# Side-chain choices in a nanobody designed against thiamine diphosphokinase

Target, thiamine diphosphokinase from Williamwhitmania taraxaci: MICMLLDKEFDAVILANGQYPTHETPVRVLRRAKYLLCCDGAAVKHLGKGRVPDAVVGDLDSLPIEVKSVFADKLHHDPDQNSNDLTKAIMFCRKNGFKSVAIIGATGLREDHTIGNVALMVSYAQQGMEVVMVTDTGVLLPMLSSGVVQSFEGQQVSLFSFDTQTKLTTQNLKYPLTNATLDMWWQGTLNESLGNQFSLEFAPGPLVVYSLFEDCR

Starting nanobody: QVQLVETGGGLVQAGGSLRLSCVASGGGVIILTVGWFRQAPGKERDFVAGIIIATGPSYYQDSVKGRFTISRDNAKNTVYLQMNSLKPEDTAVYYCKALYIRESDLNIVHEVWGRGTLVTVSS

In silico complex, binder last:
Amino acid sequence: MICMLLDKEFDAVILANGQYPTHETPVRVLRRAKYLLCCDGAAVKHLGKGRVPDAVVGDLDSLPIEVKSVFADKLHHDPDQNSNDLTKAIMFCRKNGFKSVAIIGATGLREDHTIGNVALMVSYAQQGMEVVMVTDTGVLLPMLSSGVVQSFEGQQVSLFSFDTQTKLTTQNLKYPLTNATLDMWWQGTLNESLGNQFSLEFAPGPLVVYSLFEDCR
Amino acid sequence: QVQLVETGGGLVQAGGSLRLSCVASGGGVIILTVGWFRQAPGKERDFVAGIIIATGPSYYQDSVKGRFTISRDNAKNTVYLQMNSLKPEDTAVYYCKALYIRESDLNIVHEVWGRGTLVTVSS
């Protein structure tokens, strides 16, 4: 089940500056974070809302001075204008030896940011990071190799391939695929799990699996 | 809409004390921080002290640490700046600033300034 994936203790949780989480699942991951890292704009939204962040990363020039004072010893300036805030946070995690990361608040506002952040998440995984993105509607899981995904009966699941060479065979999905390619992003959407798990056999990958929370269908 | 009104400014002798008040009004908002800033003649507006409204931590510019204390009374929607051991270089217009979000949209942070109150410290 997706809940089992999120029950693990990640080395760090990143709060990005997309839509601030309201669903109980990302809120719980945020609250239980072993190490909480905020992107600079997200730190402002997070003020006084529970767990104090352990670090704030970004160019910091746009943070109000009173917010900089609140986080003084936790500020980590990264002035690089060629990388976005999520990449800066991931690079901070690598520098500090964090190998597993949950990303929250990276979606839900501008669609171009959402699309870009999902693509970047795949890149982070390809560079060796264990990463998952938790939204207000479900979980985005990058998969670099074949495996089993925990689920529940009737869970809505969408599959995305980021190339046209990947051949995919599924088990335990309502709309099965057998040695098939996903030539267009829409082709793997709106599938449904038939039980407590489903399997994806594929090469070369990668795939992204989007699994909705029970109350989001 | 949030409005801020500062009071408590005036003329004081060096070594003296003043207490500034910043009263916030406006419904449908969650105030995140309140800060005090000051602007001396011919100078830029500088941060003095700030407080997180929900949880209470406070922060100070180095030049005022140990002399100034920021505090809150959430029941009165008021933030105070107690200024002790005042020096002539503390002479400035003091402004309060709030960062807030609307209950209708938690993703947009807004700011508002008060009109300011003059503090003059004579030698």

The target site combines helical residues (Val44, Lys45, Ile65, Glu66, Val67, Ser69, Val70) with loop residues (Gly18 to Tyr20, Leu47 to Lys49, Pro64, Leu109). Numbering runs sequentially along each chain rather than by an antibody scheme. All structures and binding effects here are computed predictions, not experimental findings.

## Round 1: Leu32Phe and Lys97Arg

In the binder, CDR1 Leu32 grazes target Val44 and Leu47, while CDR3 Lys97 forms a salt bridge with target Glu66. How do phenylalanine and arginine in their places alter the interaction?

Prediction: It is diminished, and the starting sequence remains the working design. No reliable pose emerges. Either larger side chain may fit poorly, but their effects cannot be separated.

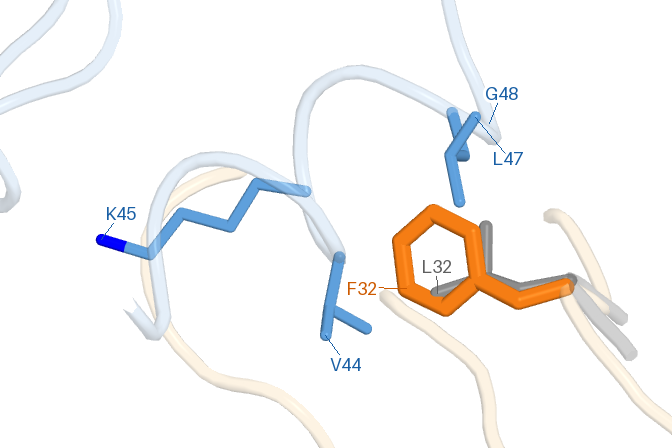
Leu32Phe beside target Val44, Lys45, Leu47 and Gly48, with the old side chain gray, the new orange and target residues blue. These views use one predicted model apiece and draw its polar contacts as dashes; some don't hold up in repeat predictions, and the text doesn't count them.

## Round 2: Leu106Gln

The binder's CDR3 Leu106 only brushes target Lys45. Is Leu106Gln worth synthesizing for tighter binding?

Prediction: Yes, likely so, and it becomes the working design. Gln106 lightly touches target Lys45 and Lys49, and binder Thr55 gains contact with target Gly48. A polar amide plausibly suits these lysines better than a hydrocarbon does.

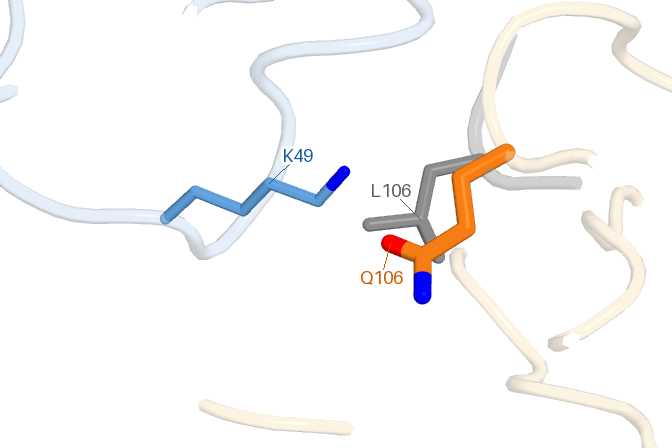
Leu106Gln beside target Lys49.

## Round 3: Thr33Gln

Thr33, in the binder's CDR1, has only glancing contact with target Leu47 and Glu66. Will Thr33Gln let the binder engage more strongly?

Prediction: No, far less strongly. The binder cannot be placed with confidence, perhaps because the longer side chain lacks room.

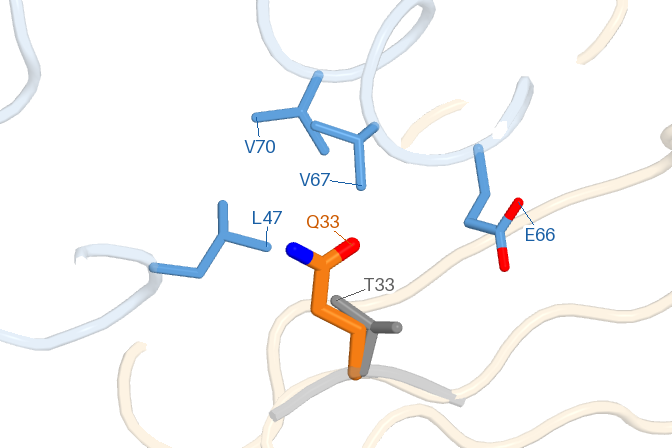
Thr33Gln laid onto the earlier pose, with target Leu47, Glu66, Val67 and Val70.

## Round 4: Tyr59Thr

The binder's CDR2 Tyr59 rests against target Ser69 and Val70. What does Tyr59Thr do to the interaction?

Prediction: It enhances it, and the replacement is carried forward. Threonine reaches the same two residues, although binder Phe37 loses contact with target Glu66. A compact hydroxyl-bearing side chain may fit this helix more easily than a large ring.

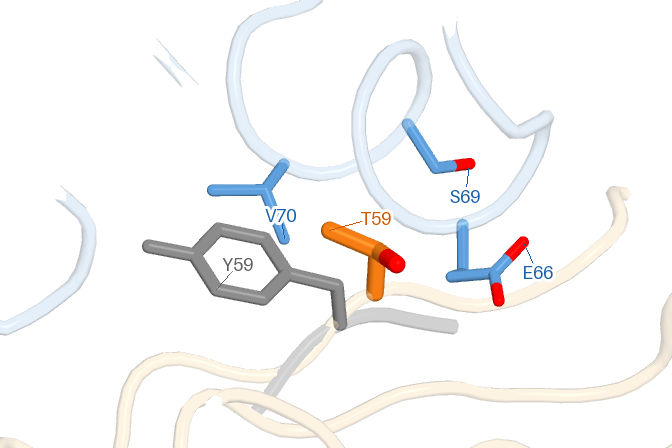
Tyr59Thr beside target Glu66, Ser69 and Val70.

## Round 5: Asn107Tyr

The binder's CDR3 Asn107 lies against target Gln19 and Leu109 and hydrogen-bonds to the backbone of target Tyr20. Is Asn107Tyr worth making?

Prediction: No, it probably binds far worse. There is no dependable pose. The bulky ring presumably cannot reproduce the short amide's approach to the backbone.

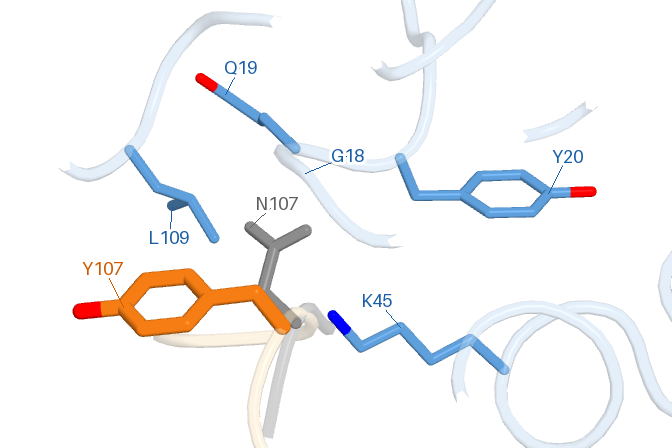
Asn107Tyr beside target Gln19, Tyr20 and Leu109.

## Round 6: Gln106Asp

Binder Gln106 sits just within reach of target Lys45 and Lys49. Will Gln106Asp strengthen the binder's hold?

Prediction: No, it greatly weakens it, so glutamine stays. Aspartate forms a salt bridge with target Lys49, while binder Thr55 loses target Gly48. These contacts do not explain so large a drop, but they show that a new salt bridge guarantees no gain.

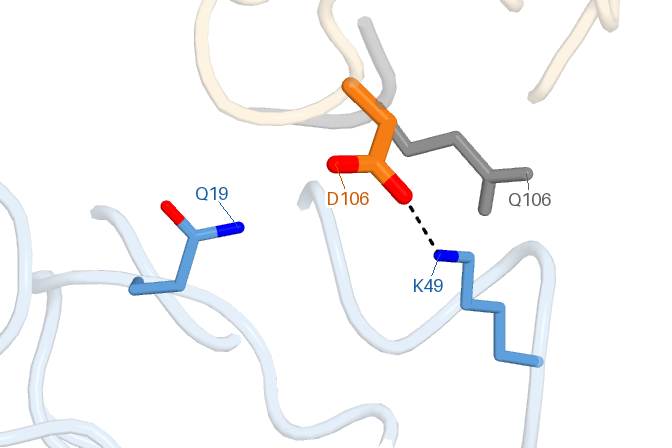
Gln106Asp beside target Gln19 and Lys49.

## Round 7: Lys97Ser and Asn107Arg

Binder Lys97 pairs with target Glu66, and binder Asn107 meets target Gln19, Tyr20 and Leu109. How do Lys97Ser and Asn107Arg together change the interaction?

Prediction: It is sharply diminished, with no trustworthy pose. Serine cannot supply the salt bridge, and arginine may be too long for the backbone contact. Either or both could be responsible.

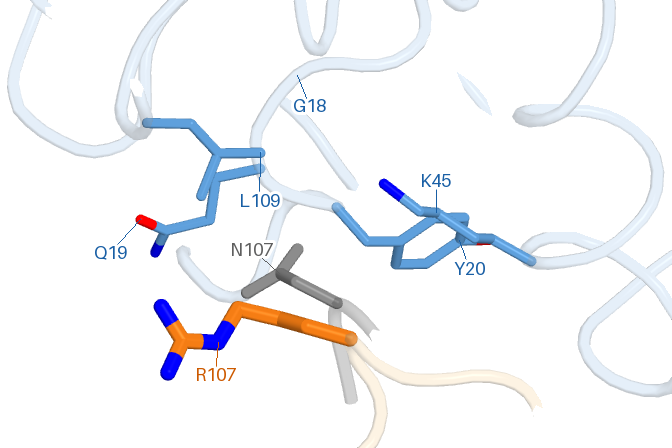
Asn107Arg beside target Gln19, Tyr20 and Leu109.

## Round 8: Leu32Thr

Binder Leu32 makes marginal contact with target Val44 and Leu47. Is Leu32Thr a good candidate for tighter binding?

Prediction: No, it probably binds worse. Thr32 settles against target Leu47 and Gly48, and binder Ile30, Thr59 and Gln106 gain contacts. However, binder Ala54 and Thr55 both lose target Gly48, a rearrangement that may cost more than it returns.

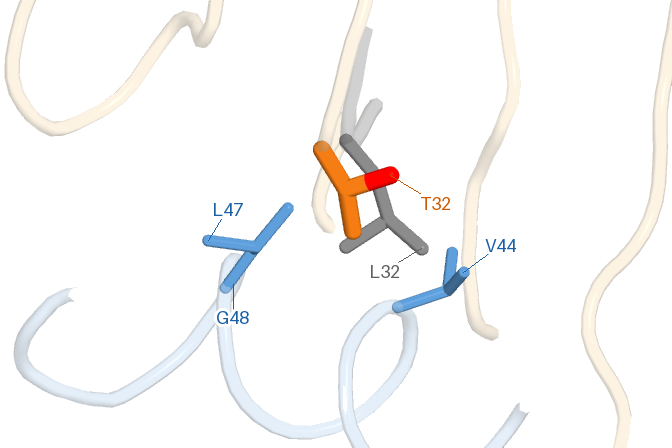
Leu32Thr beside target Val44, Leu47 and Gly48.

## Round 9: Pro57Thr and Ile101Thr

The binder's CDR2 Pro57 has no lasting contact with the target, and its CDR3 Ile101 skims target Lys49. Will threonine at both positions let it engage more strongly?

Prediction: Yes, more strongly, and both replacements join the working design. Neither threonine touches the target consistently, and binder Thr55 loses target Gly48. The contacts leave the gain unexplained, and neither replacement can be credited alone.

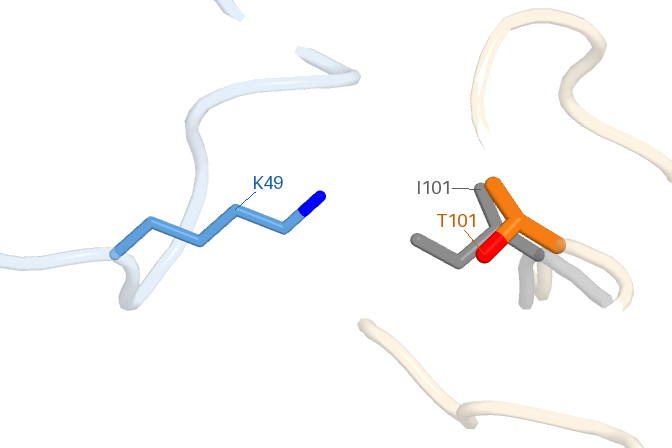
Ile101Thr beside target Lys49.

## Round 10: Asn107Asp

Binder Asn107 still touches target Gln19 and Leu109 and bonds to the Tyr20 backbone. How does Asn107Asp affect the interaction?

Prediction: It leaves it about the same, and asparagine stays. The similarly sized aspartate keeps those contacts and adds a salt bridge to target Lys45. The cost of stripping water from the charges may offset their attraction.

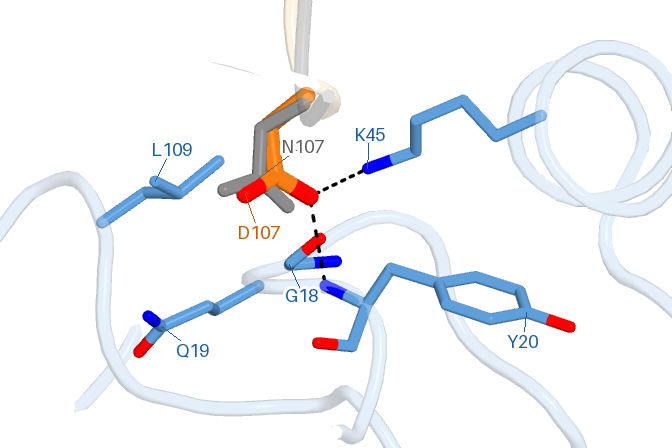
Asn107Asp beside target Gln19, Tyr20, Lys45 and Leu109.

## Round 11: Arg102Pro and Asn107Asp

In the binder's CDR3, Arg102 has no regular target partner, while Asn107 meets target Gln19, Tyr20 and Leu109. Is Arg102Pro with Asn107Asp worth synthesizing?

Prediction: Probably not; binding looks essentially unchanged, and neither is kept. Asp107 again retains the contacts and pairs with target Lys45, while Pro102 finds no stable partner. Comparison with round 10 suggests that proline makes little difference here.

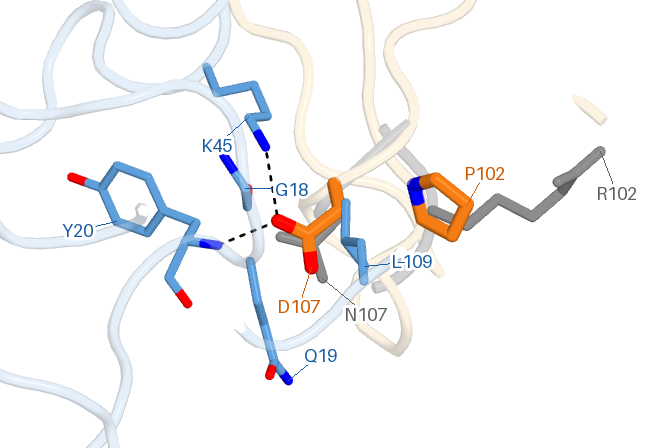
Asn107Asp and Arg102Pro, with target Gln19, Tyr20, Lys45 and Leu109.

## Round 12: Leu32Val

Binder Leu32 lies at the fringe of target Val44 and Leu47. Will Leu32Val give stronger engagement?

Prediction: No, weaker. Valine contacts target Leu47 and Gly48, and binder Thr55 reaches target Gly50. Meanwhile binder Ala54 loses target Gly48, Asn107 loses target Leu109, and Thr59 loses its hydrogen bond to target Ser69. As with threonine, a shorter, beta-branched side chain may shift how the binder sits.

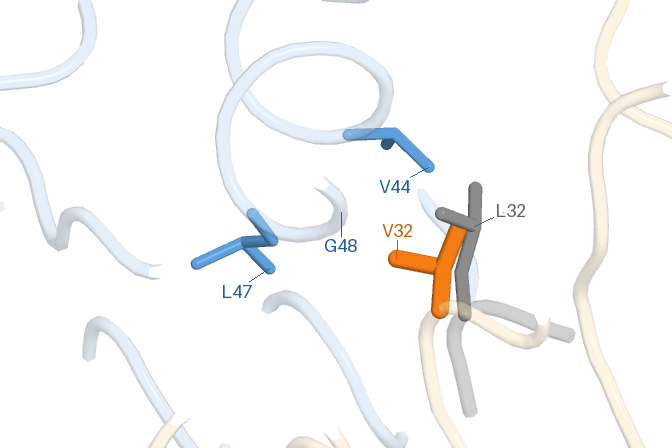
Leu32Val beside target Val44, Leu47 and Gly48.

## Round 13: Ala54Gly and Thr59Tyr

In the binder's CDR2, Ala54 rests on target Gly48 and Thr59 hydrogen-bonds to target Ser69. What happens to the interaction with Ala54Gly and Thr59Tyr?

Prediction: It is diminished. Gly54 scarcely reaches target Gly48, Tyr59 contacts target Glu66, Ser69 and Val70 without the hydrogen bond, and binder Phe47 loses target Ile65. This agrees with round 4's preference for threonine, though losing alanine's methyl group may also matter.

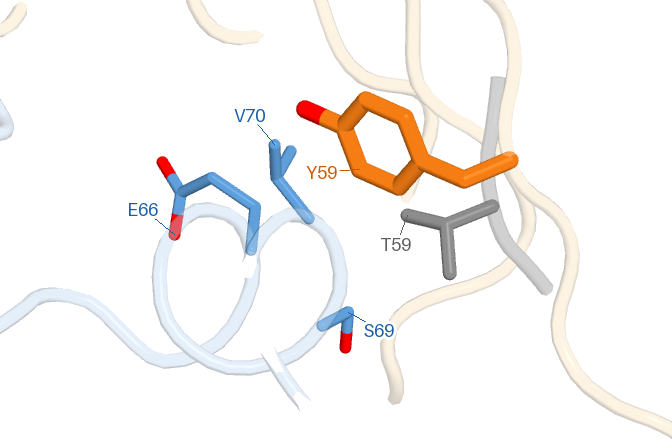
Thr59Tyr beside target Glu66, Ser69 and Val70.

## Round 14: Thr33Tyr

Binder Thr33 only just meets target Leu47 and Glu66. Is Thr33Tyr worth making for higher affinity?

Prediction: No, it probably binds much worse. Tyrosine lies against target Glu66 and binder Val109 gains target Lys45, but binder Phe47 loses target Ile65 and Ser69, and binder Ile52 loses target Val70. Together with round 3, this suggests that bulk here disturbs the fit against the helix.

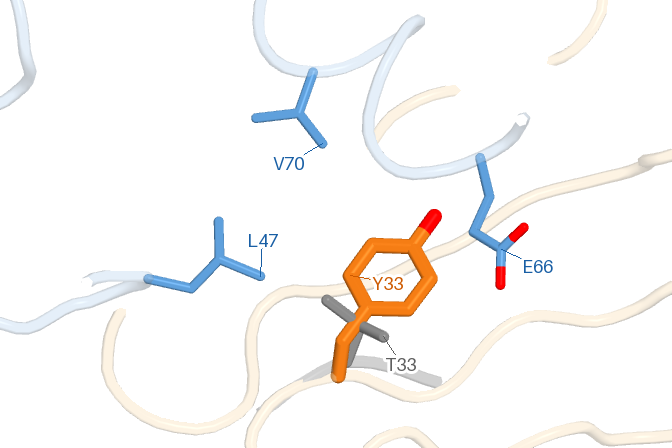
Thr33Tyr beside target Leu47, Glu66 and Val70.

## Round 15: Ile52Asn and Ala54Leu

The binder's CDR2 Ile52 contacts target Leu47 and Val70, and its Ala54 contacts target Gly48. Will Ile52Asn with Ala54Leu make it engage more strongly?

Prediction: No, much less strongly, and its placement becomes uncertain. Asparagine puts a polar group by hydrophobic partners, and leucine may crowd the target's glycine. The pair does not reveal which matters more.

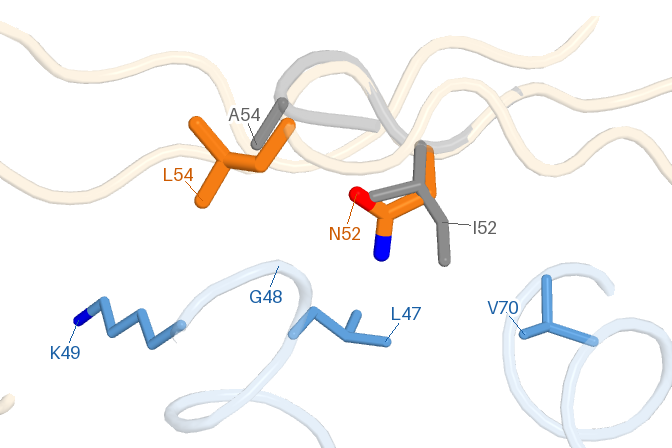
Ile52Asn and Ala54Leu laid onto the earlier pose, with target Leu47, Gly48, Lys49 and Val70.

## Round 16: Leu99Thr

The binder's CDR3 Leu99 sits against target Pro64 and Glu66. How does Leu99Thr alter the interaction?

Prediction: It is greatly diminished. Thr99 keeps only target Pro64. Binder Thr33 gains a hydrogen bond to target Glu66, but binder Phe47 and Ala54 lose contacts, and Thr59 loses its hydrogen bond. Leucine's longer hydrophobic side chain probably helps seat the surrounding interface.

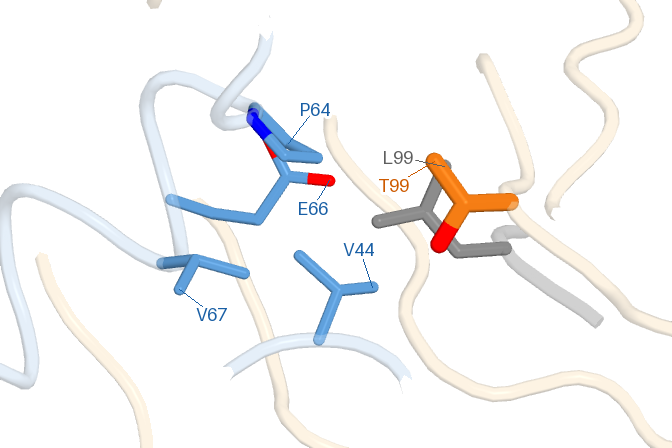
Leu99Thr beside target Val44, Pro64, Glu66 and Val67.

## What does this target want from a binder?

The best design carries Pro57Thr, Tyr59Thr, Ile101Thr and Leu106Gln. It is predicted to bind far better than the start, with a confidently modelled interface.

Final sequence: QVQLVETGGGLVQAGGSLRLSCVASGGGVIILTVGWFRQAPGKERDFVAGIIIATGTSTYQDSVKGRFTISRDNAKNTVYLQMNSLKPEDTAVYYCKALYTRESDQNIVHEVWGRGTLVTVSS

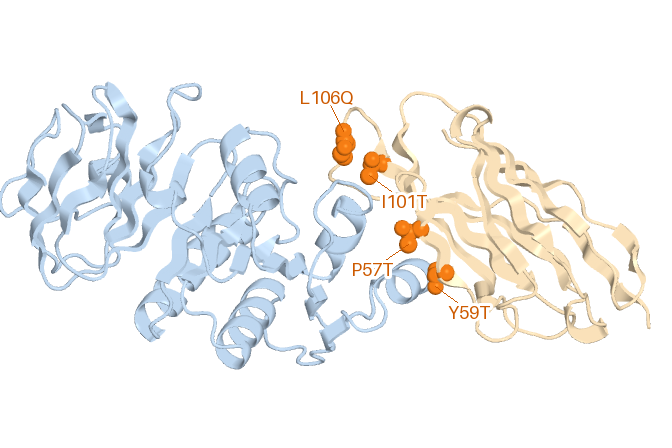
The final complex, with the target pale blue, the binder pale orange and side chains that differ from the start as orange spheres.

The predictions favor hydrophobic cover for the target's Pro64 to Val70 stretch, supplied by binder framework residues Phe37 and Phe47 along with Ile52 and Leu99, while binder Lys97 pairs with target Glu66. Nearby, binder Ala54 meets target Gly48 and binder Val109 meets target Val44.

Among the binder's polar contacts, they favor compact Thr59 at target Ser69, neutral Gln106 at target Lys49, and asparagine or aspartate at 107 for the target's Tyr20 backbone. Threonines at 57 and 101 are supported only as a pair.

They argue against bulk at binder positions 33 and 107, shortening Leu32 or Leu99, and aspartate at 106. Replacements of Lys97, Ile52 and Ala54 also fare poorly, though none is tested alone. Added contacts or salt bridges do not by themselves improve predicted binding, especially when existing contacts are lost.